# Mutating a minibinder against an AraC/XylS-type protein

One loop tyrosine of the target, an HTH araC/xylS-type domain-containing protein from Arcobacteraceae, meets its designed partner through both packing and hydrogen bonds. That partner is a 64-residue minibinder.

Target sequence: MSLNKINFKFNNNQSEMIFPSEKVEGEIIDKQINDSIYFVKSNIVLKDDIVVLSKSKVDGIMMDFNLVGDVNYKSKVSKYGFSTSNNMTDIELVKEEETESKAKKGNINKITLVLKKDFLSKVLPENKETNKVFDSLQKNYCHELLASKTTDFQVGKILSELYYTSLYKGKLGEIYLESKILELIYLELNSLFNPKESLSSSIKFDEKDMQALEKAKNIINSLTFDCTISSLSKKVALNEFKLKYGFKKFFNTSPGALVLQTRMEEAKKLLESSDYNISEISRKVGYKYQQSFSTAFFKHFGVLPKDVMKTRKYYY

Starting binder: MKEEKKRVKRRLRRLLKTGKEEDEDLALIIFYDFAEKYADEDDIPEQHDEFYEKFKELKKFLEE

Folding the sequences together gives this model.
Amino acid sequence: MSLNKINFKFNNNQSEMIFPSEKVEGEIIDKQINDSIYFVKSNIVLKDDIVVLSKSKVDGIMMDFNLVGDVNYKSKVSKYGFSTSNNMTDIELVKEEETESKAKKGNINKITLVLKKDFLSKVLPENKETNKVFDSLQKNYCHELLASKTTDFQVGKILSELYYTSLYKGKLGEIYLESKILELIYLELNSLFNPKESLSSSIKFDEKDMQALEKAKNIINSLTFDCTISSLSKKVALNEFKLKYGFKKFFNTSPGALVLQTRMEEAKKLLESSDYNISEISRKVGYKYQQSFSTAFFKHFGVLPKDVMKTRKYYY
Amino acid sequence: MKEEKKRVKRRLRRLLKTGKEEDEDLALIIFYDFAEKYADEDDIPEQHDEFYEKFKELKKFLEE
Repeated sequence: MSLNKINFKFNNNQSEMIFPSEKVEGEIIDKQINDSIYFVKSNIVLKDDIVVLSKSKVDGIMMDFNLVGDVNYKSKVSKYGFSTSNNMTDIELVKEEETESKAKKGNINKITLVLKKDFLSKVLPENKETNKVFDSLQKNYCHELLASKTTDFQVGKILSELYYTSLYKGKLGEIYLESKILELIYLELNSLFNPKESLSSSIKFDEKDMQALEKAKNIINSLTFDCTISSLSKKVALNEFKLKYGFKKFFNTSPGALVLQTRMEEAKKLLESSDYNISEISRKVGYKYQQSFSTAFFKHFGVLPKDVMKTRKYYY
Repeated sequence: MKEEKKRVKRRLRRLLKTGKEEDEDLALIIFYDFAEKYADEDDIPEQHDEFYEKFKELKKFLEE
């Protein structure tokens, strides 16, 4: 097994990765957006399970948006480790890090944003939560997981635009890219540091209610595309209000948003790897009109179904 | 909503006059953005075909 070392250097940040290069195909594209924001897009295929050793000086927040891939991260400087999988967002507070990442064979598609401390000091309000962030960055070593969650639906739409679009070539394209990155930053920082007033927990969920919520989530994830909030409510014996509220509270999504996400992900899979045409795929994922499907698909992924189909491979 | 509705109608009329497929695709996206803003989030996947039906009616009206 031969090992390879890749060094990334951007504005006083230095990252080093050590991995078996013969088991890795594809590309990692990185771009410094400005003095304080760094963007990385990974589109790679692992021929085998691999271990990546990395060292990084970040001094800020690192946002990992995992579209596809299974990775287990273990910090060498703290007791923290975490795992990520498809459609997960992980937000970390990092001064310096050394990690061992165990990645499973298959596709790794992700976007990483690095936000330096000086940017954070300009945009974050002064409060109890943000003061903790800056206090932690004063320490000699800091690696903390601030959030680990299923990627929010609205965030997922922006990620699709960043990942699949060619709209950001040229100078105007760079402005477009920056605008989308700033929107991601706003959504995630706002979620972390400006918690909305919750309905106080006057609404109780007992074990039966939790089982109903999980059953509803499983029905949606089993590709049952004719789900409505009403039909789902009846199937799991949970009133519509509790169903909507419980999805938001425990899954950070809505039933309708999850249905949409499931339809779109199956459609993309079929567009990439099946012999079905767009009309057939639209019907298979529950649309009466191809035009409504194509519009929803574009709004969800930022690319047209036909453009995804152009990536099909016909190897036998 | 009232001013936004008028602005959206003007954009759609301009795009649909060209007769180009690309402009109709953009008009659909703009219409869906507007319609989804005022729809119940939990009903959106169910309503996508209804949005297209309403778009077709609006298109006929704007082309008169």

The tyrosine is Y289. The binder's third helix runs past it and across target V259 and L260, while its second helix lies against target T295, F298 and K299. All structures and binding effects here are computed, so none should be taken as an experimental result.

Each mutant is built on and compared with the template, the best design so far. Mutations always refer to the binder.

## D49G

Does D49G reduce the binder's affinity for the target?

Prediction: Yes, it reduces it sharply. Binder D49 rests against target Y287, K288 and Y289, hydrogen bonding to that loop's backbone and to S292. Glycine has no side chain to do this and may also loosen the helix. The mutant cannot be placed reliably on the target.

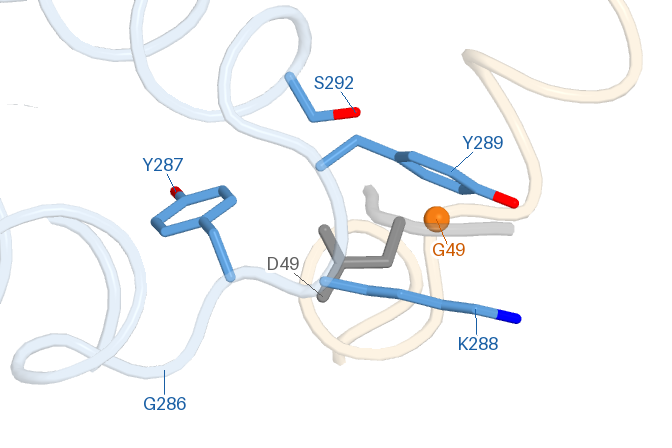
D49G beside target Y287, K288, Y289 and S292, with the old side chain gray, the new residue orange and the target blue. Here and below, any dashes link polar atoms that lie close in one sampled model; only those that persist from model to model count as bonds in the text.

## I29Q+P45D

Is I29Q+P45D an improvement in binding?

Prediction: No, a regression. Binder I29 touches target F298, and binder P45 sits against target G256, V259 and L260. Polar replacements probably suit these greasy surfaces poorly, but the mutant's placement is uncertain and neither mutation can be blamed alone.

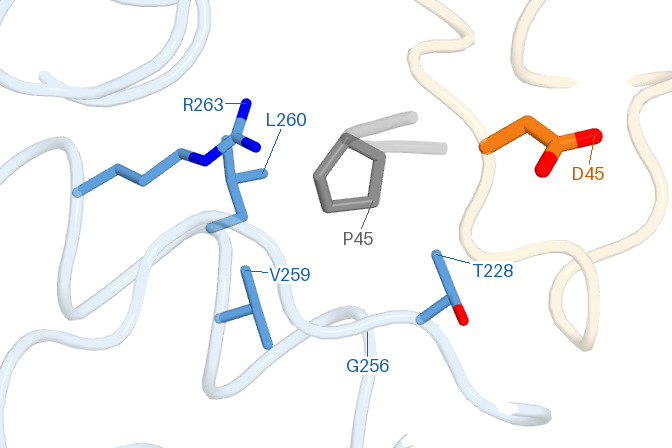
P45D overlaid on the template's pose, near target G256, V259 and L260.

## Y32R+E46K

Does Y32R+E46K leave binding intact?

Prediction: No, it impairs binding severely. Binder Y32 lies across target S292, T295 and K299, while binder E46 meets target T228. No dependable pose emerges for the mutant, perhaps because it brings positive charges to a lysine-rich site.

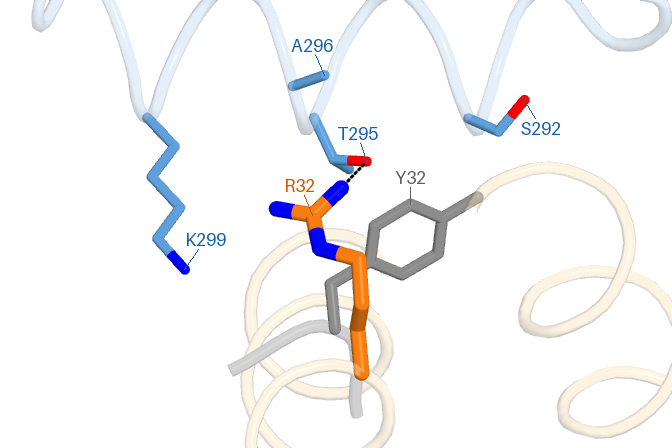
Y32R with target S292, T295, A296 and K299.

## L28Q+H48R

Up, down or flat: how does L28Q+H48R affect binding?

Prediction: Far down. Binder L28 contacts target T295, and binder H48 fits against target Y287 and A296, hydrogen bonding to the tyrosine. Glutamine is more polar and arginine may be too long, though without a trustworthy pose both explanations are guesses.

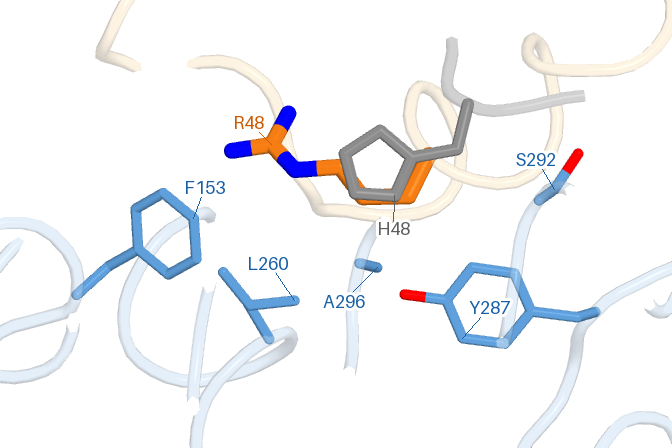
H48R among target F153, L260, Y287 and A296.

## Y32M+D33P

Does Y32M+D33P lower affinity?

Prediction: Yes, greatly. The binder gives up both the Y32 ring and the D33 salt bridge to target K299, and finds no clear pose. Proline could also distort the second helix.

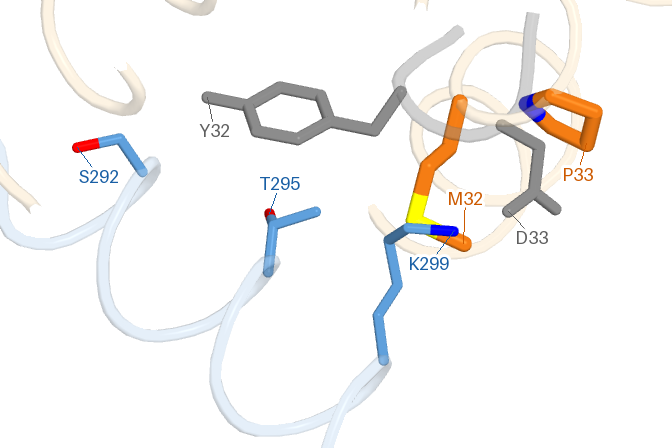
Y32M+D33P overlaid on the template's pose, beside target S292, T295 and K299.

## D42N+E46L

Does D42N+E46L represent an improvement in binding?

Prediction: No, a step backward. Binder D42 forms a salt bridge with target K244 and a hydrogen bond with S254, while binder E46 leans on target T228. Removing both acids plausibly weakens attraction to this basic region, although the mutant's position is unresolved.

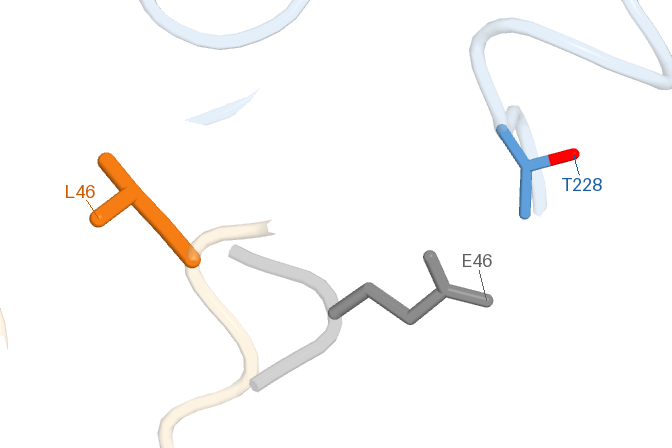
E46L overlaid on the template's pose, next to target T228.

## I29V

Does I29V leave binding intact?

Prediction: Yes, and it improves it. Valine keeps the hydrophobic contact with target F298. Elsewhere, binder D43 gains a hydrogen bond to the backbone of target I229, and binder E46 a salt bridge to target R263. The smaller side chain may let the binder settle more comfortably. This mutant becomes the template.

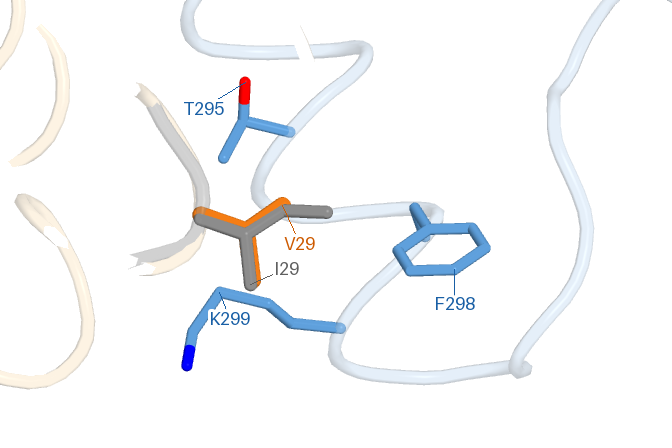
I29V near target T295, F298 and K299, with the old binder overlaid on the new pose.

## L28K

Does L28K send binding up, down or leave it flat?

Prediction: Steeply down. Binder L28 only grazes target Q291 and T295 in the template, yet lysine leaves no convincing pose. Such light contacts do not explain the loss; added positive charge or a disturbed binder fold might.

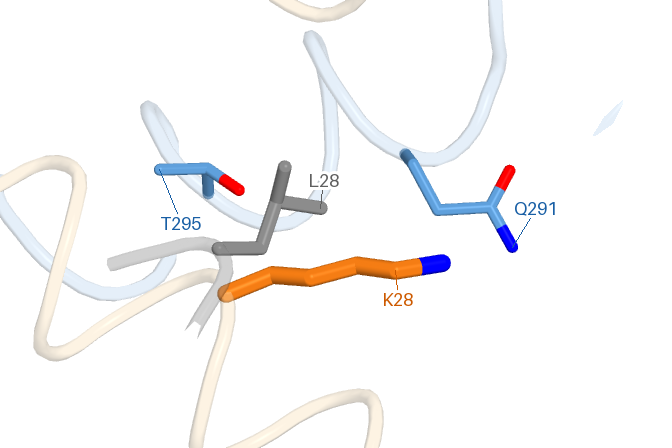
L28K beside target Q291 and T295.

## D43E+Y52N

Does D43E+Y52N reduce affinity?

Prediction: Yes, by a wide margin. Binder D43 reaches the backbone of target I229, and binder Y52 rests on target Y289 and Q291. A longer acid may misplace that hydrogen bond, and asparagine offers less surface than a ring. The mutant's own contacts are too uncertain to read.

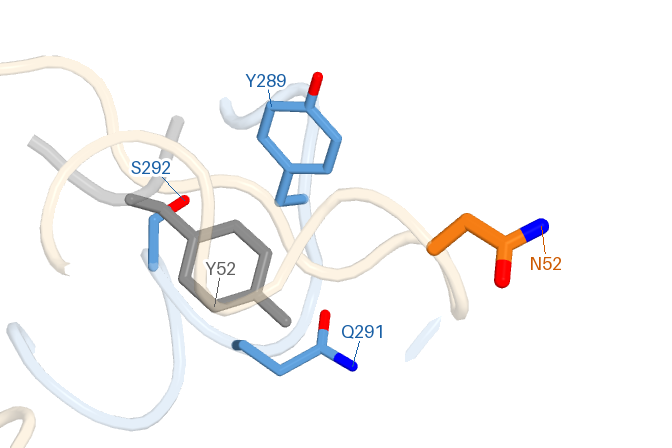
Y52N overlaid on the template's pose, near target Y289, Q291 and S292.

## K37L+D42W

Is K37L+D42W an improvement in binding?

Prediction: No, a regression. Binder position 37 makes no lasting target contact either way. Tryptophan at 42 trades the salt bridge to target K244 for broad packing around I229, P255 and V259. The binder shifts, losing its D43 hydrogen bond and some P45 contacts, and the new packing apparently fails to compensate.

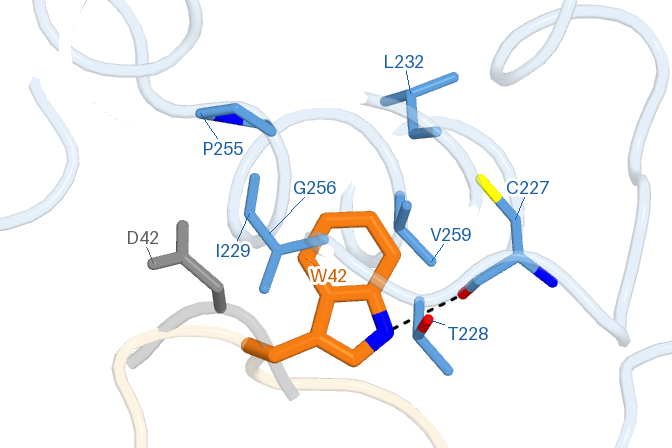
D42W among target C227, T228, I229, P255 and V259, with the old binder overlaid on the new pose.

## L28S+E41Q

Does binding stay intact with L28S+E41Q?

Prediction: No, it suffers badly. Both original residues merely brush the target. Binder S28 adds a hydrogen bond to target T295, binder Q41 skims target S254, and binder D42 gains a backbone hydrogen bond with target G256. These contacts do not account for the drop.

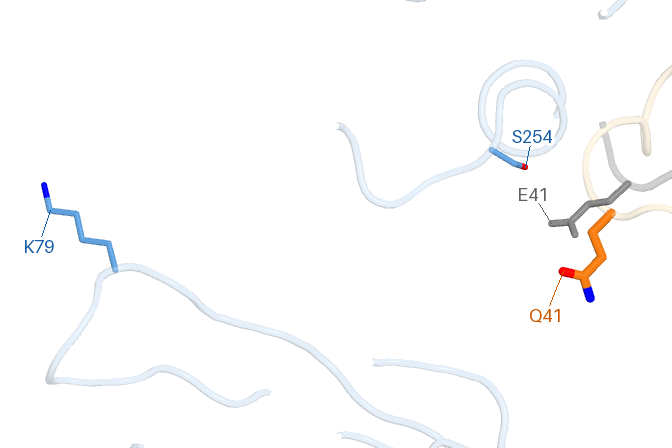
E41Q with target K79 and S254.

## P45Y+Q47W

Up, down or flat: what does P45Y+Q47W do to binding?

Prediction: Down, heavily. Binder P45 nestles against target G256, V259 and L260, whereas binder Q47 has no stable partner on the target. Two large rings may crowd this stretch, and the mutant has no well-defined placement.

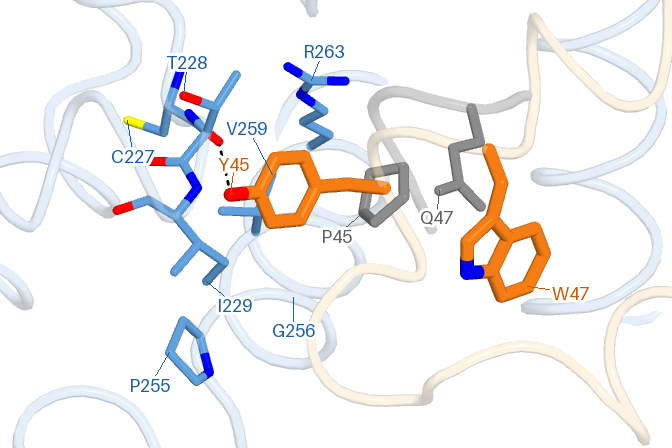
P45Y+Q47W near target T228, I229, G256, V259 and R263.

## Y32F+D33S

Does Y32F+D33S reduce the binder's affinity?

Prediction: No, it raises it substantially. Phenylalanine keeps the ring against target S292, T295 and K299, while serine replaces the K299 salt bridge with a hydrogen bond. Binder V29 now also reaches target Y164 and K299, and binder E41 meets target F153. Shedding a hydroxyl and a charge may ease close packing, but the credit belongs to the pair. Both join I29V in the template.

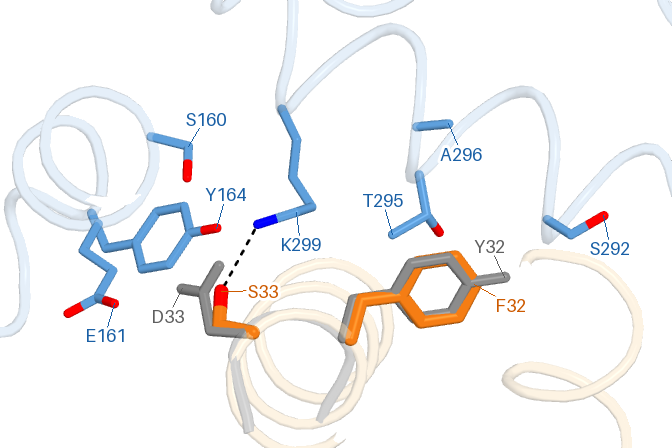
Y32F+D33S near target Y164, S292, T295 and K299, with the old binder overlaid on the new pose.

## D43A

Does D43A represent an improvement in binding?

Prediction: No, a setback. Binder D43 touches target T228 and hydrogen bonds to the I229 backbone; alanine only brushes target L260. The binder moves, gaining some contacts but losing others with target Y164, F153 and K244. The aspartate probably helps hold the helix in register.

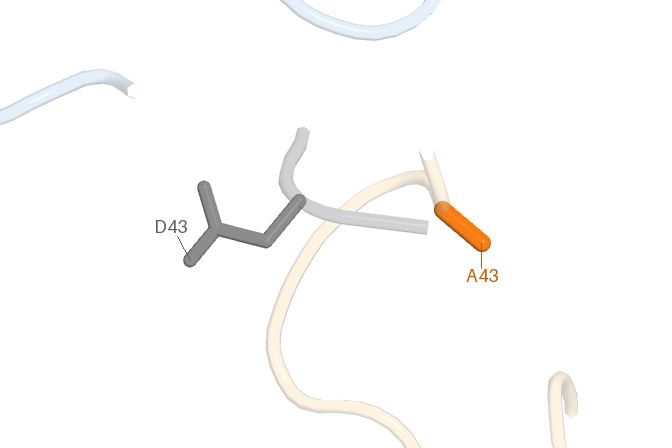
D43A with the old binder overlaid on the new pose and no target residue drawn.

## H48A

Does H48A leave binding intact?

Prediction: Yes, essentially untouched. Alanine still contacts target Y287, but loses histidine's hydrogen bond to it and the contact with target A296. Those interactions seem to add little overall. The template keeps H48.

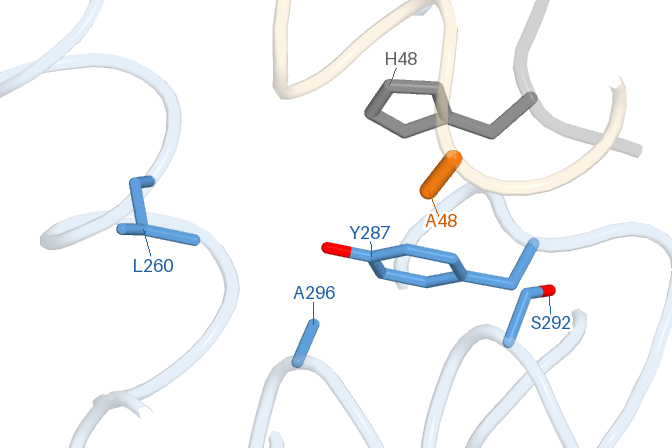
H48A with target L260, Y287, S292 and A296.

## What the target wants

The best design is I29V+Y32F+D33S, which has a confidently modelled interface and is predicted to bind far better than the starting binder.

Final binder: MKEEKKRVKRRLRRLLKTGKEEDEDLALVIFFSFAEKYADEDDIPEQHDEFYEKFKELKKFLEE

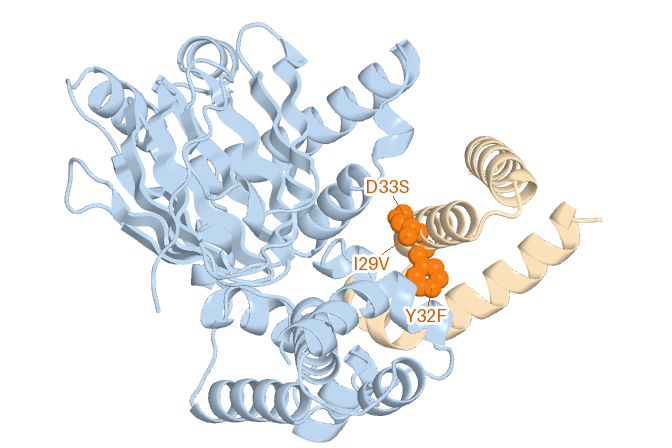
The final complex, with the target pale blue, the binder pale orange and the I29V, Y32F and D33S side chains as orange spheres.

The predictions favor short acids that reach the target's backbone: binder D49 at the K288 and Y289 loop, and binder D43 at target I229. Single mutations support both. Binder D42 and E46 pair with target K244 and R263, although they are only ever mutated alongside other positions.

On the second helix, the favored arrangement is a compact hydrophobic valine at 29 against target F298, with phenylalanine at 32 and serine at 33 together beside target K299. Double mutants also suggest keeping small, nonpolar P45 against target V259 and L260, and aromatic Y52 against target Y289. Binder position 48 tolerates alanine, while L28 is best retained despite its light contact.

The predictions argue against adding positive charge, putting polar side chains on the hydrophobic patches, and introducing bulky rings near the start of the third helix. Extra contacts alone do not guarantee better predicted binding.